# Side-chain replacements in a minibinder against ribosomal silencing factor RsfS

The target is ribosomal silencing factor RsfS from the Bacteroidota/Chlorobiota group.

Target sequence: MIAVISEALLDKKAEQIRLLDVRKITTLTDYFIVCHGTSDTQVKAIADNVAYEVKQAFGEYVWKKEGHNTNRWIVLDYVNIVVHVFLHDLREFYGIEKMWQDAEITEIKD

Starting binder sequence: MNFLREILSDAEYKAIKRLPDNVYNNFKELAESDSPEAKKLLKIRAEDLPTFFKFIKTFIERAAKKKAQQ

The two are predicted to dock like this:
Amino acid sequence: MIAVISEALLDKKAEQIRLLDVRKITTLTDYFIVCHGTSDTQVKAIADNVAYEVKQAFGEYVWKKEGHNTNRWIVLDYVNIVVHVFLHDLREFYGIEKMWQDAEITEIKD
Amino acid sequence: MNFLREILSDAEYKAIKRLPDNVYNNFKELAESDSPEAKKLLKIRAEDLPTFFKFIKTFIERAAKKKAQQ
Repeated sequence: MIAVISEALLDKKAEQIRLLDVRKITTLTDYFIVCHGTSDTQVKAIADNVAYEVKQAFGEYVWKKEGHNTNRWIVLDYVNIVVHVFLHDLREFYGIEKMWQDAEITEIKD
Repeated sequence: MNFLREILSDAEYKAIKRLPDNVYNNFKELAESDSPEAKKLLKIRAEDLPTFFKFIKTFIERAAKKKAQQ
């Protein structure tokens, strides 16, 4: 599932895609994937493409989706993987990556 | 000891605590600025607080559910 999500993010030009492995920190999920776009339109497009590609590849719907009222911070919760798509400036402001500063971090690049 | 410490591991509790403290400090900095830009940004950033609280709520709900299954 991570590979499909990663390709969907890259396809819509998501920036600074980080995979946070939290399995040593918590049992509540396995991974966070955090990235950003440069506009609310792109943030929506990124999130929609992730949901589309995951459904096409695995037949899985997102368990919970948050933030579609503003499209500045969208959360796609797939239970064992939680995807955060931020507007660029919001990513630093809310700083959810600081929550997991002890995680093993991998940058996802094309 | 608060309820969160009963349902979260020490590592989980530390992680959850870092985020609200960071968010609080960032809002405080905007609120203390006299610039019109900071006041406008404060308003805009507050519009995403529902996403923040829903994310935290979901994580706490998962922890409570897992505790009840033990």

All structures and binding outcomes here are computed predictions, not measurements.

## Around target Phe93 and Leu28

Step 1 changes binder phenylalanine 27 to tryptophan and arginine 45 to lysine. In the starting design, the initial reference, Phe27 rests against target Phe93 and Tyr94. Binder Arg45 lies against target Leu90 and Phe93, and its backbone hydrogen-bonds to Tyr94. The variant is predicted to bind far worse and is dropped. It has no reliable bound arrangement, so contacts cannot show which replacement is responsible.

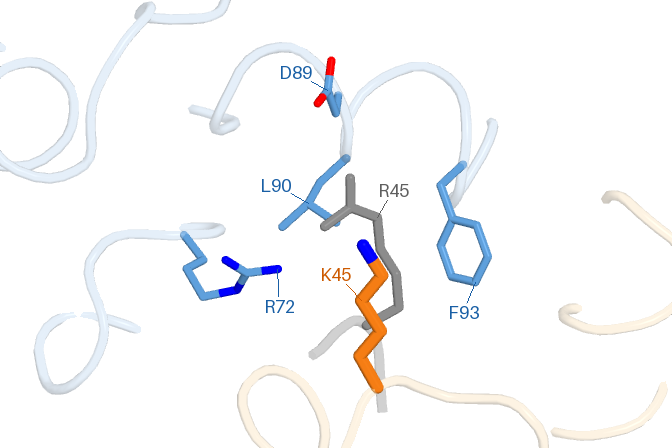
Binder arginine 45 to lysine, with the old side chain gray, the new one orange, and target Arg72, Asp89, Leu90 and Phe93 blue. Here and below, any dashes link polar atoms that lie close in one sampled model; the text counts only contacts that most of the models share.

Step 2 changes binder arginine 45 to methionine, phenylalanine 59 to arginine and glutamate 61 to isoleucine. Arg45 has the contacts just described, Phe59 touches target Leu28 and Trp100, and Glu61 forms a salt bridge with target Lys64. In predicted binding, the set is a large step backward, and the reference stays. The binder cannot be placed with confidence. A charge in a nonpolar patch and the removal of a salt bridge are both plausible costs.

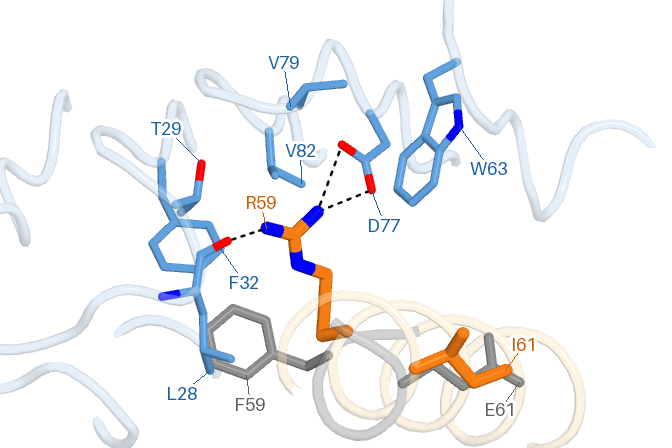
Binder phenylalanine 59 to arginine and glutamate 61 to isoleucine, near target Leu28, Phe32, Trp63 and Asp77.

Step 3 changes binder isoleucine 16 to valine, leucine 30 to phenylalanine and isoleucine 44 to tryptophan. Ile16 contacts target Met99, Leu30 contacts target Phe93, and Ile44 only grazes target Arg72. With these replacements, the binder is expected to bind about as before, and they are not kept. Trp44 lies against target Arg72, Leu87 and Leu90, with its backbone hydrogen-bonded to Arg72. However, Val16 hardly reaches target Met99, Phe30 has no stable partner, and binder Phe27 loses target Tyr94. The gains and losses may cancel.

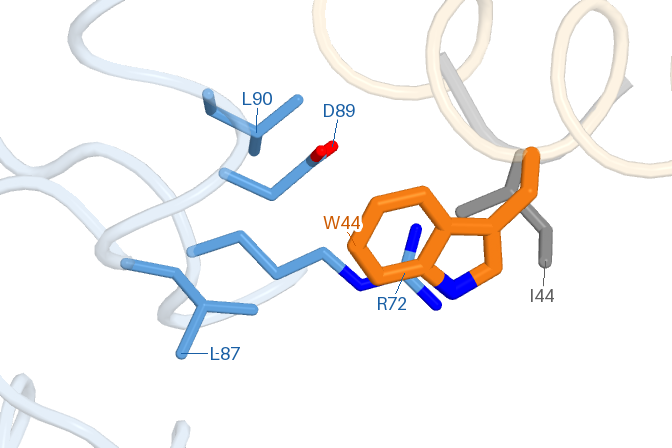
Binder isoleucine 44 to tryptophan, near target Arg72, Leu87, Asp89 and Leu90.

## The target's Thr27 loop and Phe93 helix

Step 4 changes binder asparagine 26 to serine and lysine 66 to phenylalanine. Asn26 touches target Phe93 and hydrogen-bonds to its backbone. Lys66 touches target Leu28 and hydrogen-bonds to the side chain and backbone of target Thr27. The variant is predicted to bind worse and is set aside. Ser26 preserves the asparagine's contacts, and binder Ala11 gains target Ile25, but Phe66 keeps only target Leu28. A phenyl ring cannot supply the hydrogen bonding to the loop, which may explain the loss, although neither replacement is tested alone.

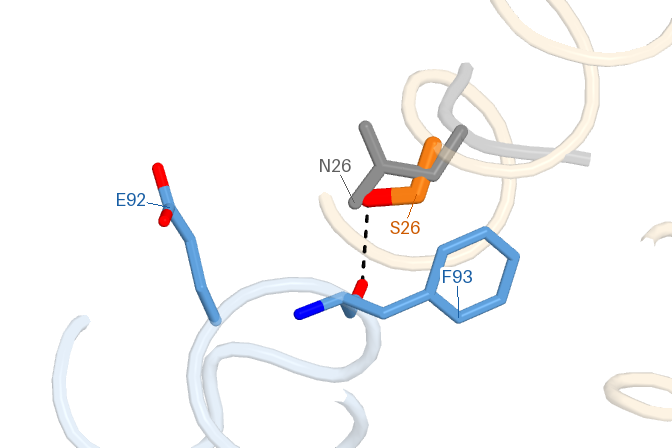
Binder asparagine 26 to serine, near target Glu92 and Phe93.

Step 5 changes binder lysine 66 to arginine, at the same contact with target Thr27 and Leu28. In predicted binding, this is an improvement, and the variant becomes the reference. Arg66 still touches target Leu28 and hydrogen-bonds to Thr27, though no longer to its backbone. Elsewhere, binder Lys54 gains a salt bridge with target Glu66. Together with step 4, this suggests that a long hydrogen-bond donor suits binder position 66.

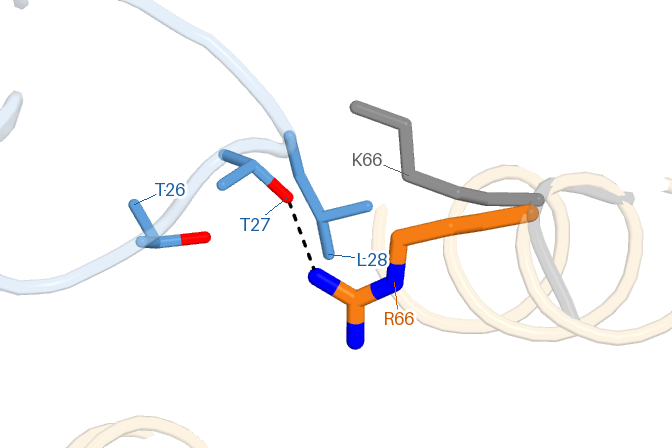
Binder lysine 66 to arginine, near target Thr26, Thr27 and Leu28.

Step 6 changes binder aspartate 21 to asparagine and arginine 45 to alanine. Asp21 has no lasting target contact, while Arg45 meets target Leu90, Phe93 and Tyr94. With this pair, the binder is expected to bind more avidly, and both replacements are carried forward. Asn21 also stays off the target. Ala45 gives up target Leu90 but keeps Phe93 and the hydrogen bond from its own backbone to Tyr94, while binder Ile44 settles against target Arg72 and Leu90.

A smaller residue at 45 may let the helix seat better, but the change of charge at 21 could also matter. The gain comes even though binder Arg18, Asn22 and Phe27 lose their contacts with target Asp102, Lys98 and Tyr94, respectively.

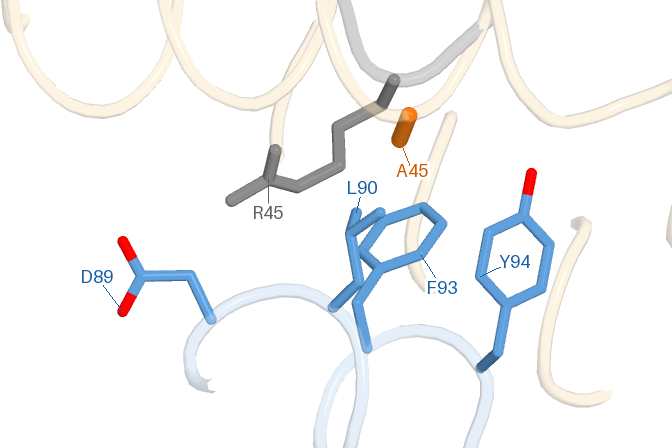
Binder arginine 45 to alanine, near target Asp89, Leu90, Phe93 and Tyr94.

## The target's strands and Thr26 loop

Step 7 changes binder threonine 51 to valine, where the threonine lies against target Trp73. The variant is predicted to bind worse, so the reference stands. Val51 touches the same tryptophan, and the contacts do not explain the difference. Since the two side chains are similar in shape, the threonine hydroxyl may be what matters.

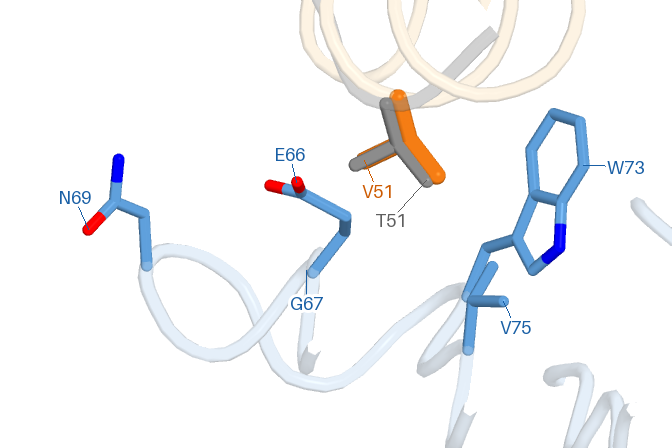
Binder threonine 51 to valine, near target Glu66, Gly67, Asn69 and Trp73.

Step 8 changes binder alanine 11 to phenylalanine, glutamate 12 to leucine and lysine 54 to arginine. Ala11 brushes target Ile25, Glu12 hydrogen-bonds to target Thr26 and touches Leu28, and Lys54 pairs with target Glu66. In computed binding, the set falls far behind the reference and is discarded. No dependable complex emerges. Leucine cannot make the glutamate's hydrogen bond, and a ring at 11 could crowd the loop, but neither explanation is tested separately.

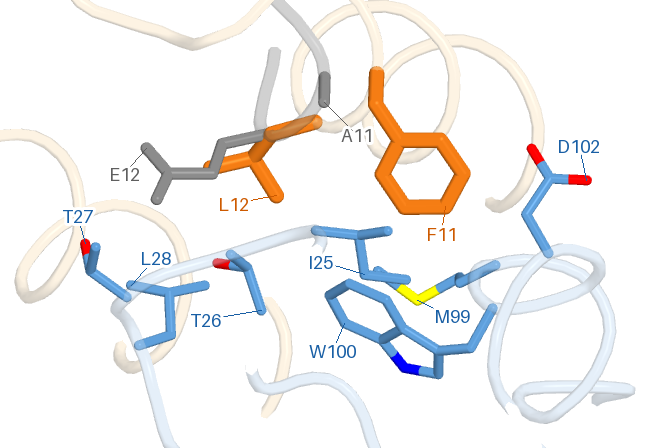
Binder glutamate 12 to leucine and alanine 11 to phenylalanine, near target Ile25, Thr26, Leu28 and Trp100.

Step 9 changes binder isoleucine 16 to phenylalanine, threonine 51 to asparagine and lysine 54 to histidine. In this reference, Ile16 scarcely meets target Met99, Thr51 contacts target Trp73, and Lys54 has its salt bridge to target Glu66. With these replacements, the binder is expected to bind far less avidly, and none is kept. Phe16 rests on target Met99, Asn51 adds a hydrogen bond to the backbone of target Trp73, and binder Arg18 regains target Asp102. His54 touches target Glu66 without a salt bridge. Losing that charge pair may contribute, but the contacts leave the size of the drop unexplained.

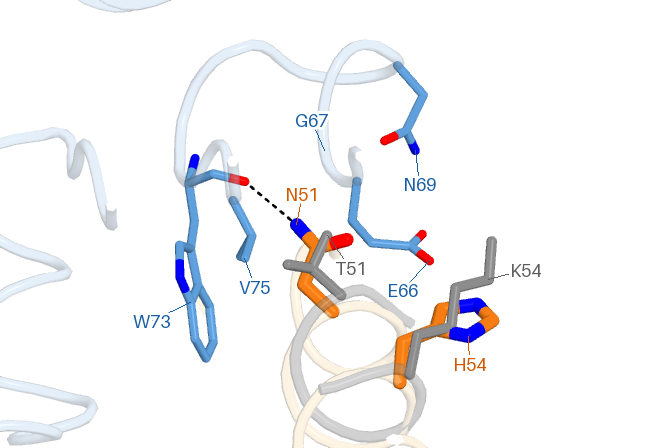
Binder threonine 51 to asparagine and lysine 54 to histidine, near target Glu66, Asn69, Trp73 and Val75.

## Nonpolar surfaces from target Phe93 to Ile25

Step 10 changes binder leucine 19 to phenylalanine, phenylalanine 27 to tyrosine and leucine 30 to asparagine. Leu19 sits against target Ile96 and Met99, and the other two touch target Phe93. The variant is predicted to bind worse and is not retained. Phe19 additionally reaches target Tyr94 and Tyr27 keeps target Phe93, but Asn30 nearly loses that ring. Binder Asn22 and Leu41 gain contacts, whereas binder Asp48 leaves target Leu90 and the backbone of binder Leu49 loses its hydrogen bond to target Tyr94. Poorer nonpolar cover or a shift around that tyrosine could be responsible.

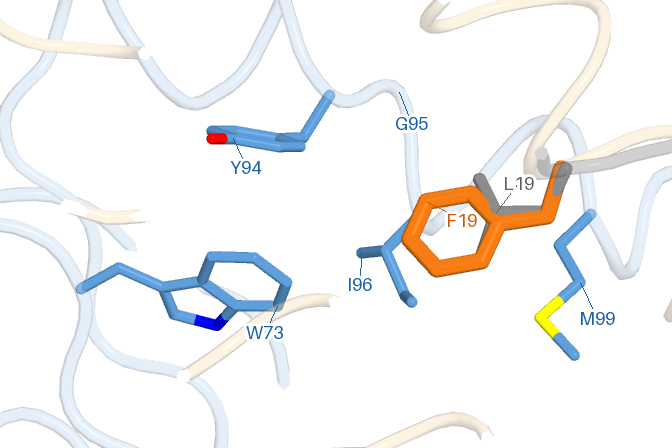
Binder leucine 19 to phenylalanine, near target Trp73, Tyr94, Ile96 and Met99.

Step 11 changes binder phenylalanine 27 to arginine and phenylalanine 59 to tyrosine. The original rings touch target Phe93 and Leu28, respectively. In modelled binding, the pair is a large setback, and the reference is unchanged. Arg27 still meets target Phe93, Tyr59 adds target Phe32 and Trp100, and binder Arg18 and Asn22 gain contacts. The contacts alone therefore give no explanation. One possibility is the cost of partly burying a charge or a hydroxyl against nonpolar side chains.

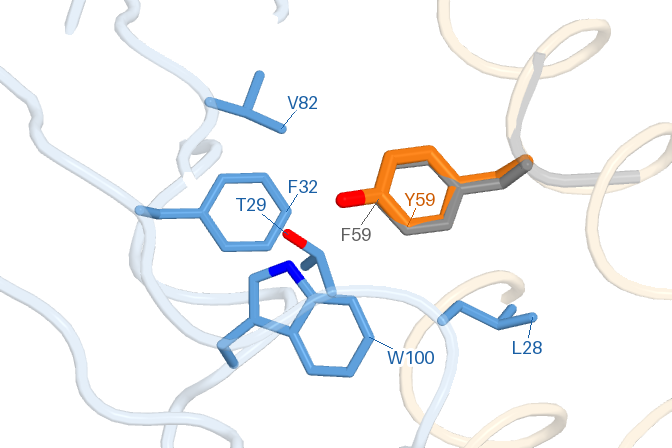
Binder phenylalanine 59 to tyrosine, near target Leu28, Phe32, Val82 and Trp100.

Step 12 changes binder alanine 11 to lysine, isoleucine 44 to leucine and threonine 51 to valine. Ala11 grazes target Ile25, Ile44 contacts target Arg72 and Leu90, and Thr51 contacts target Trp73. With this set, the binder is expected to bind less avidly, so it is dropped. Lys11 lies along target Ile25 and hydrogen-bonds to the backbone of Lys24, and binder Leu41 gains target Asp89. Binder Leu44 and Asp48 lose target Leu90, and binder Glu12 loses target Leu28. Val51 keeps its contact, but it is unfavorable alone in step 7 and may account for the result.

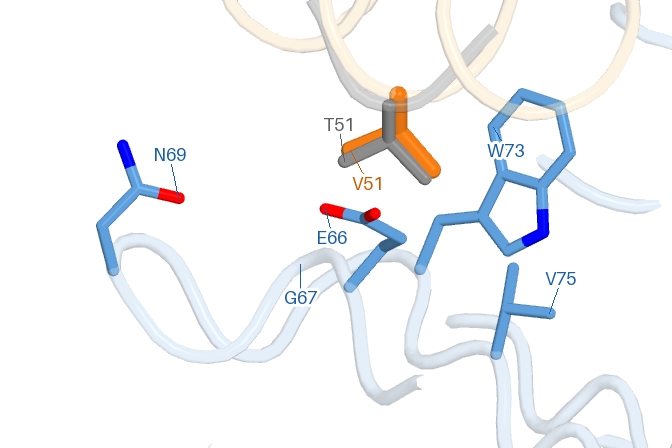
Binder threonine 51 to valine, near target Gly67, Asn69, Trp73 and Val75.

## Target Arg72 and the surrounding face

Step 13 changes binder glutamate 12 to serine, alanine 45 to leucine and aspartate 48 to tyrosine. Glu12 hydrogen-bonds to target Thr26, Ala45 meets target Phe93 and Tyr94, and Asp48 hydrogen-bonds to target Thr70 and touches Leu90. The variant is predicted to bind far worse and is discarded. Its position on the target is too uncertain to assign contacts. The larger side chains at 45 and 48 may lack room, and serine may be too short to reach the loop.

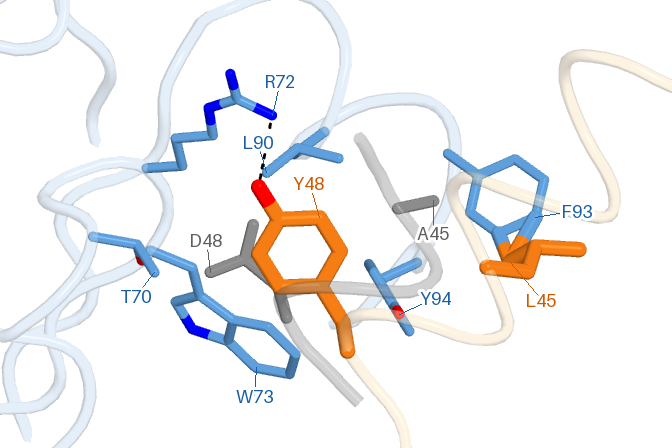
Binder aspartate 48 to tyrosine and alanine 45 to leucine, near target Thr70, Arg72, Leu90, Phe93 and Tyr94.

Step 14 changes binder glutamate 47 to glutamine, where the glutamate forms a salt bridge with target Arg72. In predicted binding, this is a step backward, and Glu47 stays. Gln47 hydrogen-bonds to the same arginine. Because glutamine has nearly the same shape but is neutral, the negative charge probably contributes something that a hydrogen bond alone cannot.

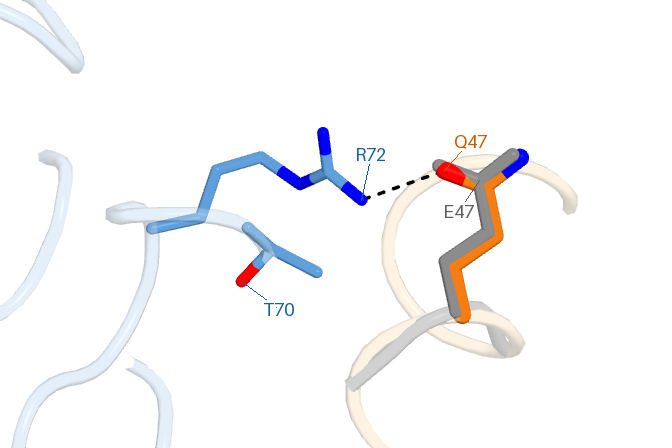
Binder glutamate 47 to glutamine, near target Thr70 and Arg72.

Step 15 changes binder leucine 41 to phenylalanine, isoleucine 44 to leucine and phenylalanine 59 to leucine. Leu41 only skims target Asp89 and Leu90, Ile44 contacts target Arg72 and Leu90, and Phe59 contacts target Leu28. With these replacements, the binder is expected to bind more avidly, and the variant becomes the reference. Phe41 lies across target Asp89, Leu90 and Phe93, Leu44 keeps the isoleucine's partners, and binder Asp48 trades target Leu90 for Tyr94. Leu59 only brushes target Leu28 and Met99, and binder Ala63 and Arg66 lose contact with that leucine. Fuller coverage of the target helix may outweigh looser contact at the loop, though no single replacement can be credited.

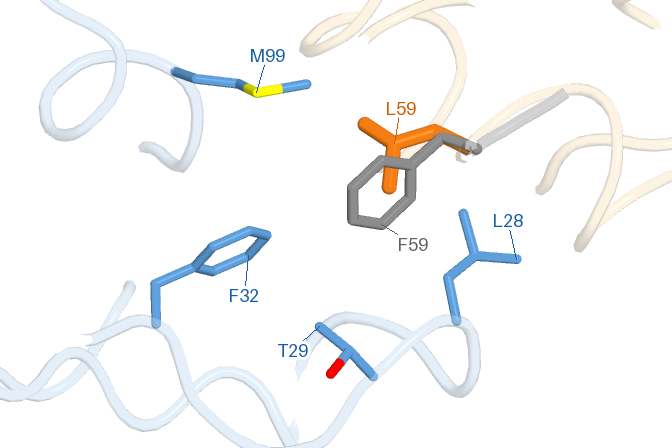
Binder phenylalanine 59 to leucine, near target Leu28, Thr29, Phe32 and Met99.

Step 16 changes binder valine 23 to aspartate, aspartate 48 to asparagine and phenylalanine 52 to leucine. All three original residues touch target Tyr94. Asp48 and Phe52 also meet target Trp73, and Asp48 hydrogen-bonds to target Thr70. The variant is predicted to bind far worse, and the reference stays. Asp23 and Leu52 keep the same partners. Asn48 retains the hydrogen bond but no longer rests against target Thr70 or Trp73, and the backbone of binder Leu49 loses its bond to target Tyr94. A new charge and a smaller side chain beside these aromatic rings may both weaken the fit.

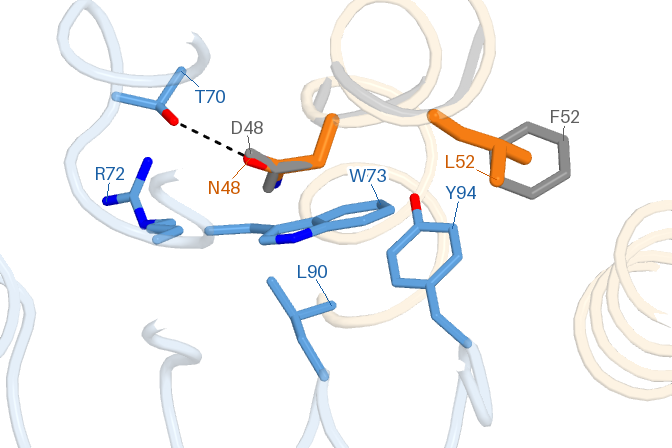
Binder aspartate 48 to asparagine and phenylalanine 52 to leucine, near target Thr70, Trp73, Leu90 and Tyr94.

## The whole interface

The best design comes from step 15 and is predicted to bind far better than the start, with a confidently modelled interface. It carries aspartate 21 to asparagine, leucine 41 to phenylalanine, isoleucine 44 to leucine, arginine 45 to alanine, phenylalanine 59 to leucine and lysine 66 to arginine.

Final binder sequence: MNFLREILSDAEYKAIKRLPNNVYNNFKELAESDSPEAKKFLKLAAEDLPTFFKFIKTLIERAAKRKAQQ

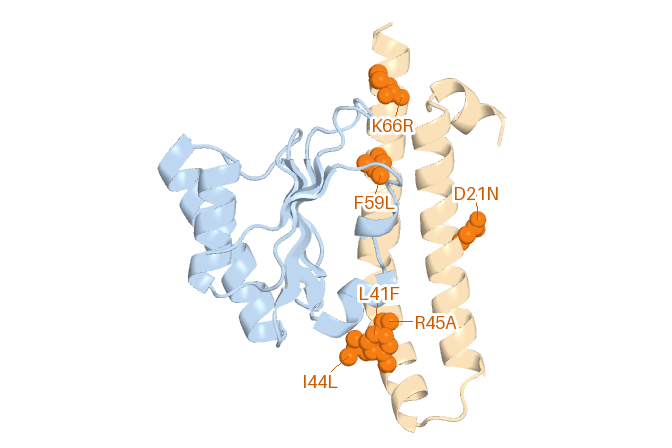
The final complex, with the target pale blue, the binder pale orange and the side chains that differ from the start as orange spheres.

The predictions favor nonpolar cover over target Trp73, Leu90, Phe93 and Tyr94, supplied by binder Val23, Phe27, Leu30, Phe41, Leu44 and Phe52, with a small alanine at 45. Binder Ala15, Leu19 and Phe55 extend this cover to target Met99.

Around that core, single replacements favor a negative charge at binder 47 facing target Arg72, threonine over valine at 51, and arginine over lysine at 66 facing target Thr27. Combined replacements give weaker support for keeping binder Glu12, Asp48 and Lys54 opposite target Thr26, Thr70 and Glu66. Binder Thr58, Glu61 and Arg62 add polar links to target Lys64 and Asp77, though none is tested alone.

The predictions disfavor sets that put charge at binder 23, 27 or 59, a larger ring at 27 or 59, a ring at 48, or lysine, methionine or leucine at 45. They favor nonpolar side chains against the target's aromatic surface and matched polar partners at its rim, and do not reliably reward added contact alone.